# Design review: a nanobody against a BolA-like protein

The starting design is a 120-residue nanobody that lays its CDR3 along a strand of the target, a BolA-like protein from Metakinetoplastina.

Target sequence: MFRMTRLRMAITAADIEAKLRNSEKLKPVHGVKVVDVSGGCGSFFNITVTSAAFRDRSLVQQHRLVNEVLKGEIPLIHGFSLTTKVE

Starting nanobody: QVQLQESGGGLVQAGGSLRLSCAASGSIKGLIGNDWDRQAPGKQRELVATITSGGSTYYADSVKGRFTISRDNAKNTVYLQMNSLKPEDTAVYYCNAELRIGPNTLAFYWGQGTQVTVSS

Here is the predicted structure of the unmutated complex.
């Protein structure tokens, strides 16, 4: 029985934002913006992360860091865009 | 936005073949590549095959020589030809697309999956 997962009928922008803001791998986080672009269905998100952790890393490395943080959330959605910024 | 729809799954006897299709709709600009992943019950999702926008391919060792990924750019459709199927190939198969939509922006999309069941 998956009571906790049933209580979360869909992942939300707030869930993703909290995960990103609280990540040890992304500290210090200077900004997070997450927008559900699927009309509230939790299927597609536009994500912007501003973090000093991206400094001196390639775009691929920056996106890999974020994908690692969100590895538990990614299987629950159908797509996202990710913009990374240092500051 | 891009939506992906897998099809072609089903029940097949060991040694048989299936061809999966993944049709893409929406705005396809900046394609980096497409993947097929699979997930068997109780197992982690694994990469099966990759095709880049330039046509280069990669296969997991467990499927090399048996599976072939291809893409029809005119139809925005990716295929996975699966030959010599084994019971261990039983899984939900997911197609993915990765696009570069800006200098610091990547987009990732995947479908709902299609079930492949290989009976012994």
């Amino acid at each position: 029985m998956f009571r906790m997962t049933r209580l979360r009928m869909a992942i939300t922008a707030a869930d993703i934002e909290a995960k990103l803001r609280n990540s040890e791998k992304l500290k210090p986080v200077h900004g997070v913006k997450v927008v559900d672009v699927s009309g509230g269905c939790g299927s597609f998100f536009n994500i912007t992360v501003t973090s000093a952790a991206f400094r001196d890393r390639s775009l691929v490395q920056q996106h890999r860091l974020v994908n690692e943080v969100l590895k538990g959330e990614i299987p629950l959605i159908h797509g996202f865009s990710l913009t990374t910024k240092v500051e | 936005q891009v939506q992906l729809q897998e099809s072609g799954g089903g029940l097949v006897q060991a040694g048989g073949s299936l061809r999966l299709s993944c049709a893409a709709s929406g705005s396809i600009k900046g394609l980096i590549g497409n993947d097929w992943d699979r997930q068997a019950p109780g197992k982690q999702r694994e990469l099966v095959a990759t095709i880049t926008s330039g046509g280069s391919t990669y296969y997991a060792d467990s499927v090399k020589g048996r599976f072939t990924i291809s893409r029809d750019n005119a139809k925005n459709t990716v295929y996975l030809q699966m030959n010599s199927l084994k019971p261990e190939d039983t899984a939900v198969y997911y197609c993915n697309a990765e696009l570069r939509i800006g200098p610091n922006t990547l987009a990732f999309y995947w479908g709902q999956g299609t079930q492949v069941t290989v009976s012994s």

Numbering is sequential along each chain and follows no antibody scheme. Every structure and outcome here is a computer prediction, untested by experiment.

Nanobody N104, L106, F108 and W110 pair backbone to backbone with target T84, L82, F80 and H78, respectively, as strands do in a sheet. Between them, T105 hydrogen-bonds to target T83, A107 rests on target S81, and Y109 lies against target F44. L106 also reaches H63 on a target helix, while framework W110 nestles among target I74, I77 and F80. This design is the first lead.

## 1. R100G and T105A

Together, R100G and T105A sharply weaken predicted binding. Nanobody R100 only grazes target L59, but T105 packs against target L82 and T83 and hydrogen-bonds to T83. The candidate has no reliable placement on the target. Losing the threonine hydroxyl or loosening CDR3 with glycine could each be responsible.

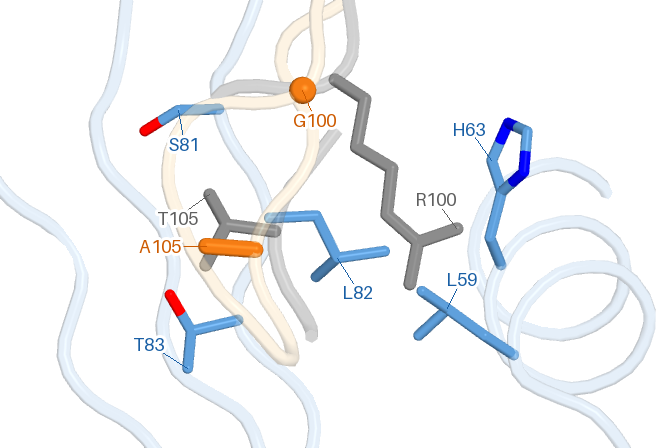
T105A and R100G near target L59, H63, S81, L82 and T83, with old side chains gray, new ones orange and target residues blue. Each close-up shows one of several predicted models, with close polar atoms joined by dashes; the text follows the consensus of the predictions, so the two can differ.

## 2. I32V and F108L

Consider I32V with F108L. The pair leaves modelled binding about where it was, and is not kept. Position 32, in CDR1, has no lasting target contact with either residue. Leucine at 108 keeps both the backbone bond and the packing with target F80, suggesting that an aromatic ring is not required.

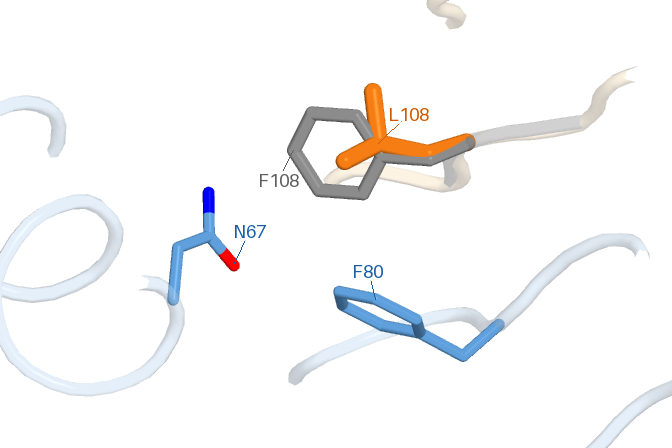
F108L beside target N67 and F80.

## 3. I101R

The I101R mutant looks like an improvement in the predictions, and becomes the current lead. Isoleucine at this CDR3 position brushes target S81, whereas arginine makes no steady contact. Elsewhere, nanobody L106 gains packing on target L59, and Y109 on target G79. The benefit may therefore be indirect, through the way the loop settles.

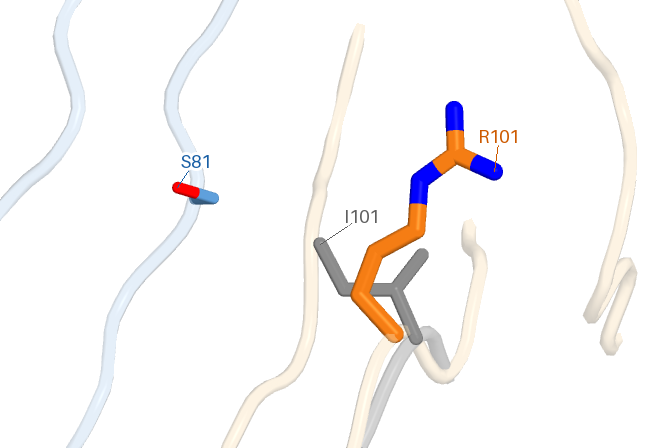
I101R beside target S81.

## 4. F108V and Y109H

Compared with the current lead, the F108V and Y109H variant is predicted to bind worse. Valine keeps the backbone bond to target F80 and packs against it. Histidine still meets target F44 but loses the tyrosine's contact with G79. Reduced coverage of that patch might matter, though the two replacements cannot be separated.

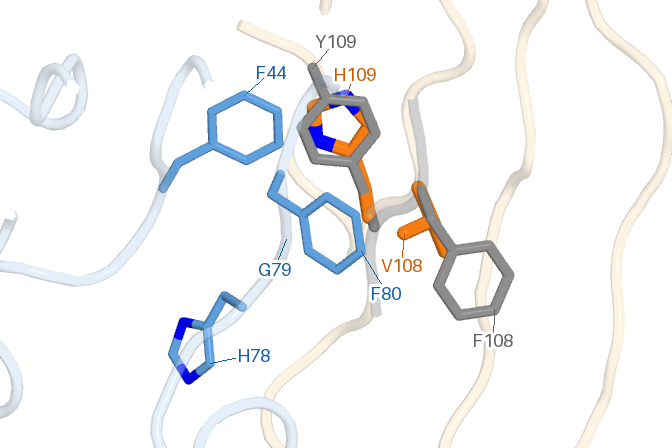
F108V and Y109H with target F44, H78, G79 and F80.

## 5. N104W and Y109Q

Introducing N104W and Y109Q is expected to lower binding greatly. In the lead, nanobody N104 makes backbone hydrogen bonds with target H63 and T84, and Y109 covers target F44 and G79. The candidate yields no dependable complex. A bulky tryptophan may disturb one end of the paired strand, or polar glutamine may suit the F44 patch poorly.

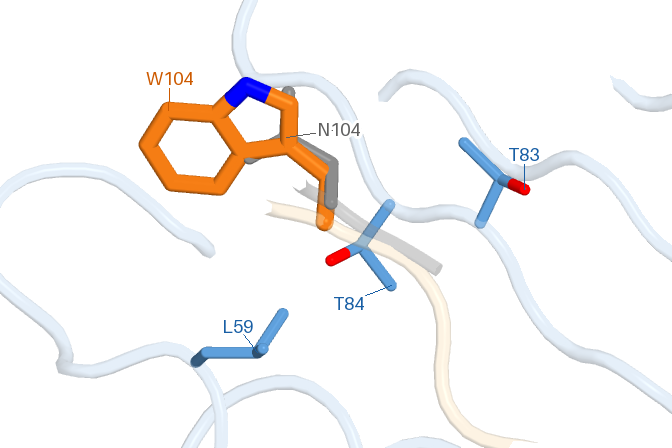
N104W near target L59, T83 and T84.

## 6. R100Q and F108Q

The R100Q and F108Q variant brings neither gain nor loss in predicted binding, so the lead stands. Glutamine at 100 grazes target L59 as arginine does. Glutamine at 108 keeps the backbone bond to target F80 and adds a hydrogen bond to N67 on the helix. Meanwhile, nanobody W110 loses its hydrogen bond and packing with target I77, which may offset the new bond.

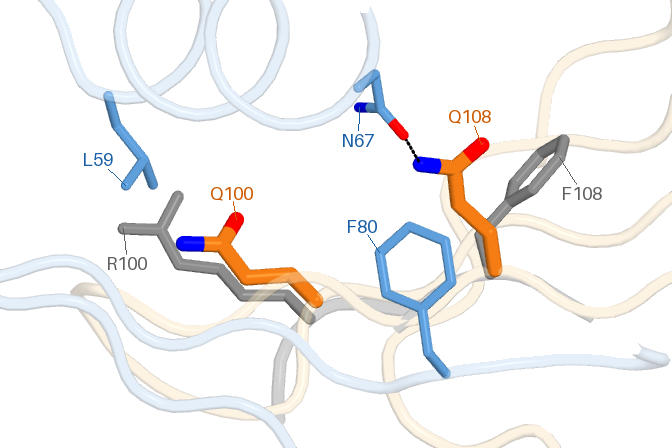
F108Q and R100Q with target L59, N67 and F80.

## 7. F108Y and Y109D

F108Y with Y109D has no appreciable effect on computed binding, and is set aside. Tyrosine at 108 packs on target F80, keeps the backbone bond and hydrogen-bonds to target H63. The short aspartate at 109 only skims target F44, H78 and G79. A gain may be cancelling a loss, or the packing at 109 may simply be dispensable.

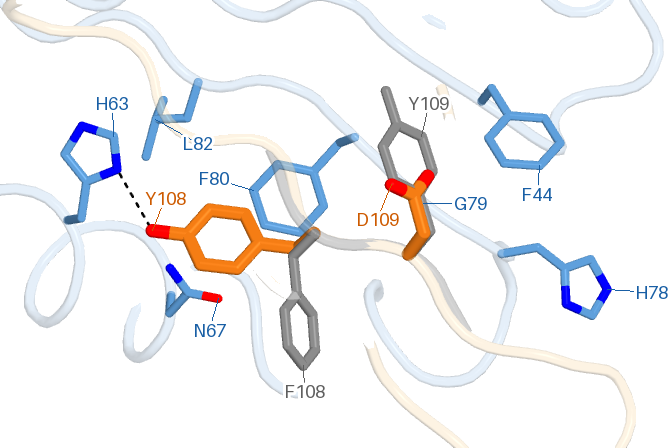
F108Y and Y109D among target F44, H63, N67, H78, G79, F80 and L82.

## 8. F108Q and Y109M

Consider F108Q with Y109M. The pair helps predicted binding and becomes the current lead, with R101 carried along. Q108 again hydrogen-bonds to target N67, and nanobody W110 again gives up target I77. Methionine at 109 packs on target F44 but no longer on G79.

An amide suits an asparagine partner, since both can donate and accept hydrogen bonds, and a flexible methionine can adapt to an aromatic face. F108Q brought no net gain in candidate 6, but its partner there was different, so the credit belongs to the pair.

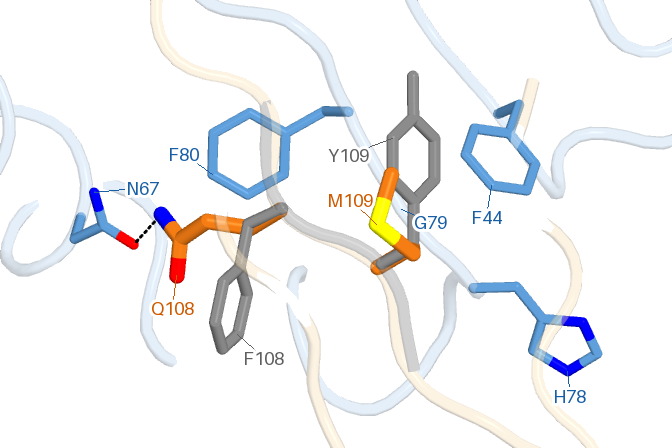
F108Q and Y109M with target F44, N67, H78, G79 and F80.

## 9. R100V and Q108D

The R100V and Q108D mutant looks like a large step backward in the predictions. In the lead, nanobody R100 has only marginal contact with target L59, while Q108 bonds to target N67 and F80. No trustworthy pose emerges for the candidate. Aspartate shortens the reach toward N67 and adds a charge, but the valine could also contribute.

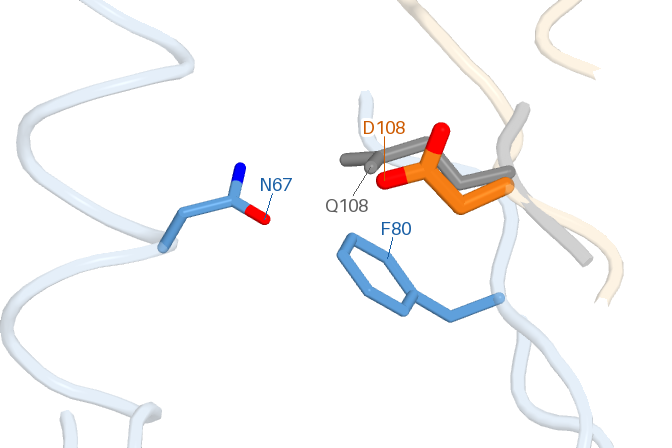
Q108D near target N67 and F80, with the variant laid onto the earlier design's pose.

## 10. E98M and L106T

Against the current lead, the E98M and L106T variant is predicted to bind better, and both replacements are carried forward. Glutamate at 98 in CDR3 has no steady contact, whereas methionine lightly meets target V60, H63, R64 and N67. Threonine at 106 retains leucine's packing on target L59 and H63 and its backbone bond to L82, and adds a hydrogen bond to H63.

Nanobody D35 also gains a salt bridge with target R64, and R100 now packs on L59. On the strand side, A107, M109 and W110 lose packing with target S81, F44 and H78, respectively. The nanobody appears to lean toward the helix, whose mixed surface plausibly suits threonine's methyl and hydroxyl. Neither replacement is tested alone.

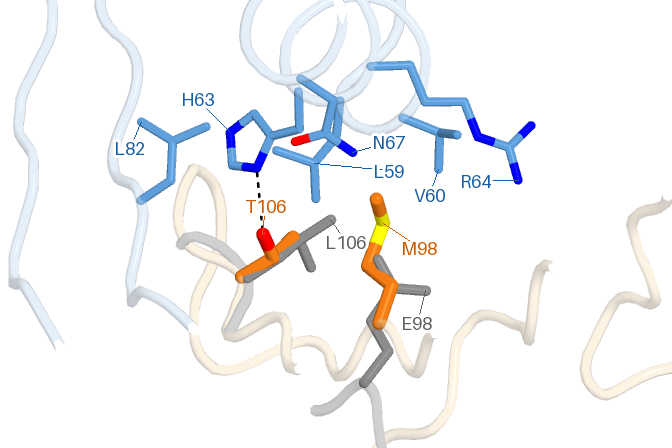
L106T and E98M with target L59, V60, H63, R64, N67 and L82.

## 11. N104G, T105S and T106I

Introducing N104G, T105S and T106I is expected to reduce binding steeply. Glycine keeps the backbone bonds at 104, and serine still hydrogen-bonds to target T83. Isoleucine packs on target L59 and H63 but lacks threonine's hydrogen bond to H63. Nanobody R100 loses its packing on L59, while A107 regains target S81. The missing hydroxyl and a more flexible strand are both plausible causes.

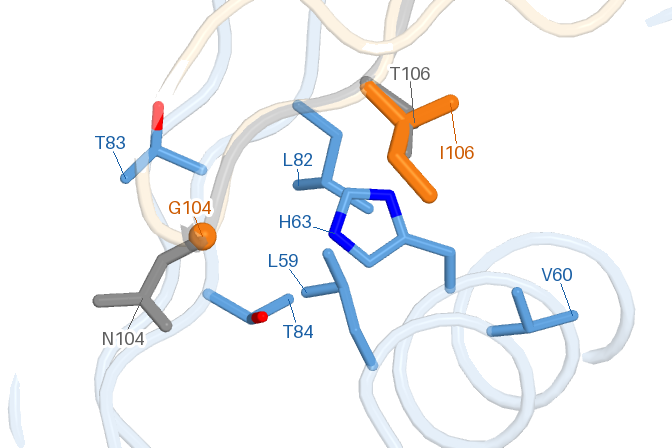
T106I and N104G with target L59, V60, H63, L82, T83 and T84.

## 12. N104T

The N104T variant is level with the current lead in predicted binding, and is not adopted. Threonine makes the same backbone hydrogen bonds with target H63 and T84. Because these use the nanobody's main chain, another modest polar side chain can apparently stand in.

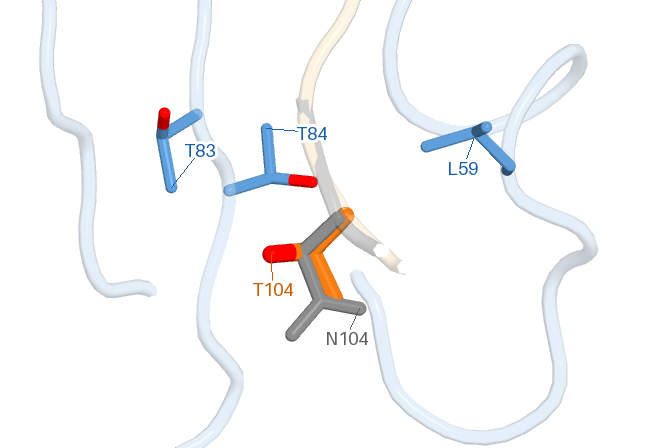
N104T near target L59, T83 and T84.

## 13. G33A and R100Q

G33A with R100Q makes no real difference to modelled binding, so the lead stays. Alanine brings CDR1 into faint contact with target R64. Glutamine at 100 packs on target L59 just as arginine does, suggesting that this contact depends on the side chain's carbon stem more than on its charge.

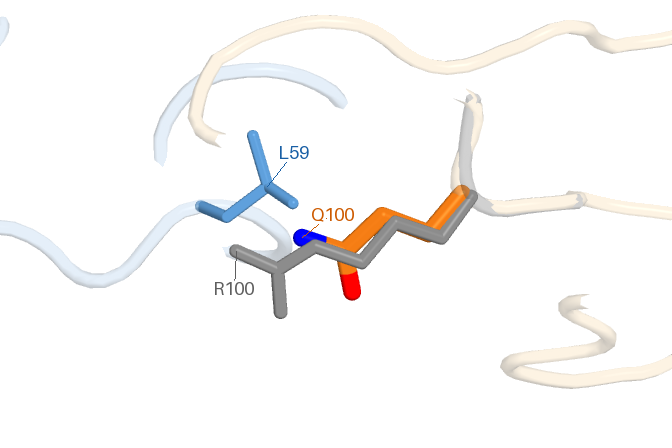
R100Q beside target L59.

## 14. Q108D

Consider Q108D alone. It hurts predicted binding severely. Glutamine hydrogen-bonds to target N67 while its backbone pairs with F80; with aspartate, the nanobody has no credible docked position. Losing the N67 bond is unlikely to be the whole explanation, because phenylalanine, leucine and tyrosine all serve in earlier designs without it. More probably, a short, charged group is costly to bury beside F80. This replacement could also account for candidate 9.

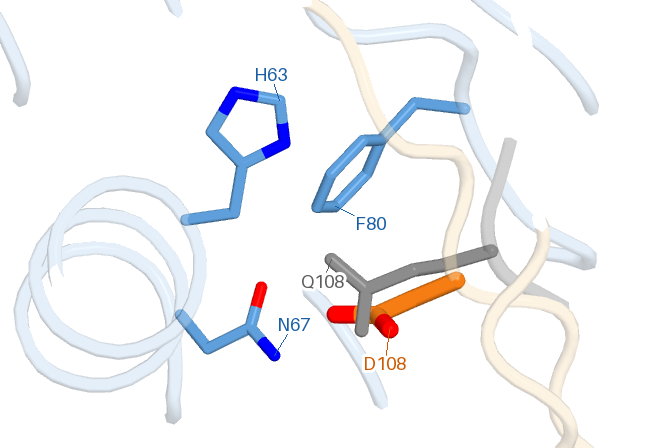
Q108D near target H63, N67 and F80, with the variant laid onto the earlier design's pose.

## 15. I32V, R100I and G102Y

The I32V, R100I and G102Y mutant looks like a setback for predicted binding. Valine at 32 skims target V60 as isoleucine does, and isoleucine at 100 preserves the packing on target L59. Tyrosine at 102 loses glycine's faint contact with L59. These small differences do not explain the result, although the CDR3 loop may need glycine's backbone freedom.

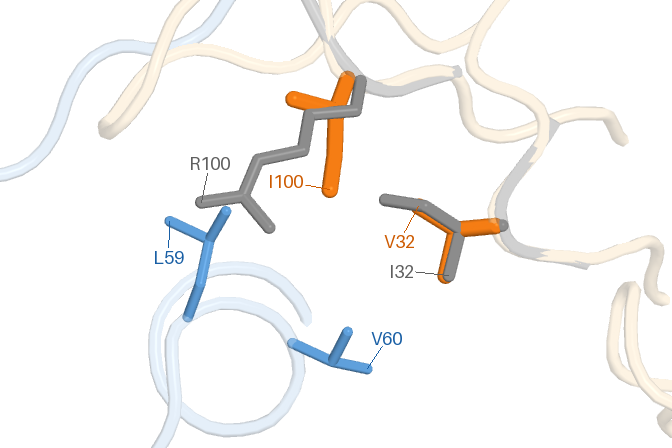
R100I and I32V with target L59 and V60.

## 16. G102M, N104S and T106L

Compared with the current lead, the G102M, N104S and T106L variant is predicted to bind far worse. Methionine at 102 makes no steady contact. Serine at 104 keeps the backbone bond to target T84 but loses the one to H63. Leucine at 106 packs on target L59, V60 and H63 and bonds to H63 through the backbone, but has no hydroxyl to offer.

As in candidate 11, nanobody R100 loses its packing on L59 and A107 returns to target S81. Leucine serves in the earlier leads, so the trouble may lie in this combination.

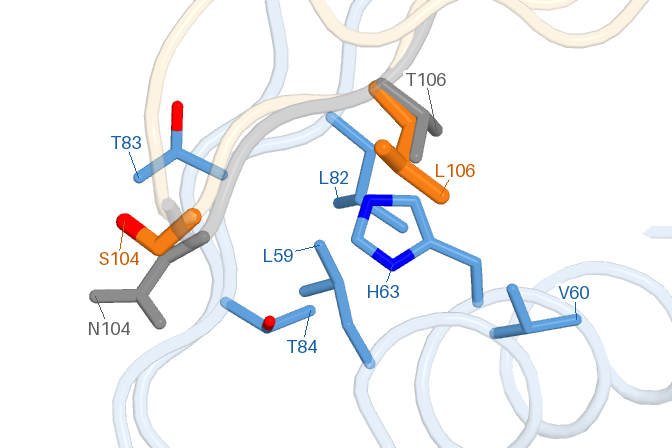
T106L and N104S with target L59, V60, H63, L82, T83 and T84.

## 17. T50P, T106V and A107G

Introducing T50P, T106V and A107G is expected to cut binding heavily. Valine has nearly threonine's shape and keeps its packing on target L59 and H63, but cannot make its hydrogen bond to H63. Nanobody N104 also loses its backbone bond to H63. Proline at 50 in CDR2 still just brushes target R64, and glycine at 107 still skims target F80 and S81. Both residues tend to destabilize strands, so the lost hydroxyl is only one possible cause.

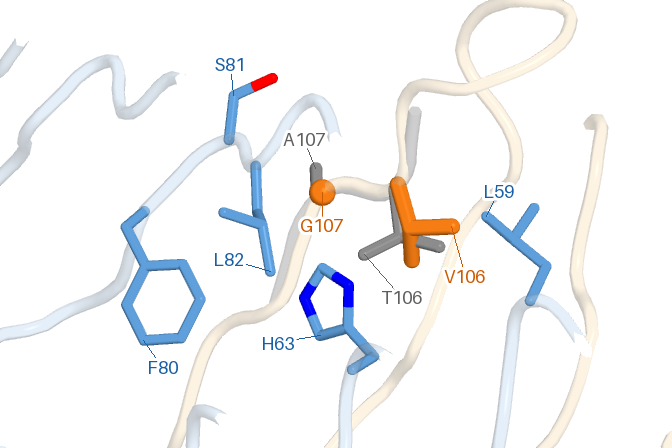
T106V and A107G with target L59, H63, F80, S81 and L82.

## 18. Y58D, R101I and N104T

The Y58D, R101I and N104T variant is predicted to bind better, and becomes the current lead. Position 58 in CDR2 has no steady target contact before or after. Isoleucine returns to 101 and brushes target S81. Threonine at 104 keeps the backbone bond to target T84, though here it lacks the one to H63.

The clearer gains are elsewhere: nanobody M98 packs on target H63, Q108 hydrogen-bonds to it, and A107 packs on target S81. N104T alone was neutral, and the reverse of R101I helped in candidate 3, so the benefit probably depends on context. No single replacement can take the credit.

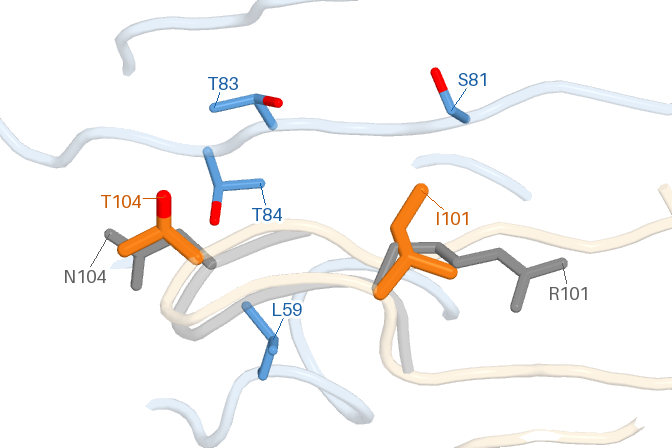
N104T and R101I with target L59, S81, T83 and T84.

## 19. T104Y

T104Y weakens predicted binding, and is not kept. The backbone bond to target T84 survives. Nanobody Q44 and T50 gain hydrogen bonds to target K71 and R64, respectively, and Q108 packs on target F80. However, the lead's new contacts from M98, A107 and Q108 all disappear. The large ring seems to shift the nanobody's seating, trading central contacts for mostly peripheral ones.

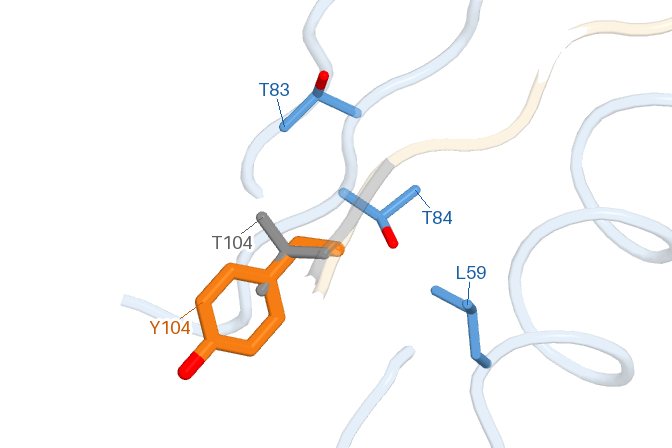
T104Y near target L59, T83 and T84.

## The final design

Candidate 18 is the best design overall, with far better predicted binding than the start and a confidently modelled interface. It carries Y58D, E98M, N104T, L106T, F108Q and Y109M, while position 101 is back to its original isoleucine.

Final nanobody: QVQLQESGGGLVQAGGSLRLSCAASGSIKGLIGNDWDRQAPGKQRELVATITSGGSTDYADSVKGRFTISRDNAKNTVYLQMNSLKPEDTAVYYCNAMLRIGPTTTAQMWGQGTQVTVSS

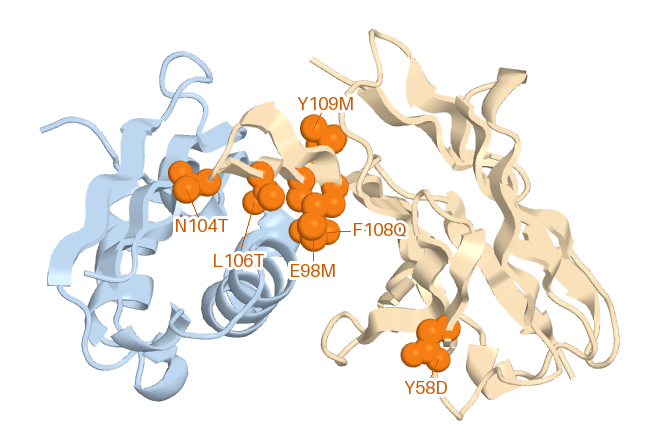
The whole final complex, with the target pale blue, the nanobody pale orange and side chains that differ from the start shown as orange spheres.

## What this target wants

The predictions favor a binder that pairs with the target's H78 to T84 strand while also gripping the neighboring helix. Nanobody positions 104, 106, 108 and 110 supply the backbone pairing. Along that stretch, the favored side chains are asparagine or threonine at 104, threonine at 105 for target T83, alanine at 107 against target S81, and tryptophan at 110 against target I74 and F80.

On the helix, target H63 is the hub. The best model meets it with methionine at 98, threonine at 106 and glutamine at 108, which also bonds to target N67. Nanobody D35 answers the charge of target R64, I32 packs on target V60, and arginine or glutamine at 100 covers target L59. Position 109 appears more permissive, and the preference at 101 seems to vary with its surroundings.

The clearest things to avoid are aspartate at 108 and tyrosine at 104, each predicted to weaken binding on its own. The predictions also disfavor tryptophan at 104, bulky residues in place of G102, loss of the hydroxyl at 105 or 106, and new glycines in CDR3, though that evidence comes only from combined replacements.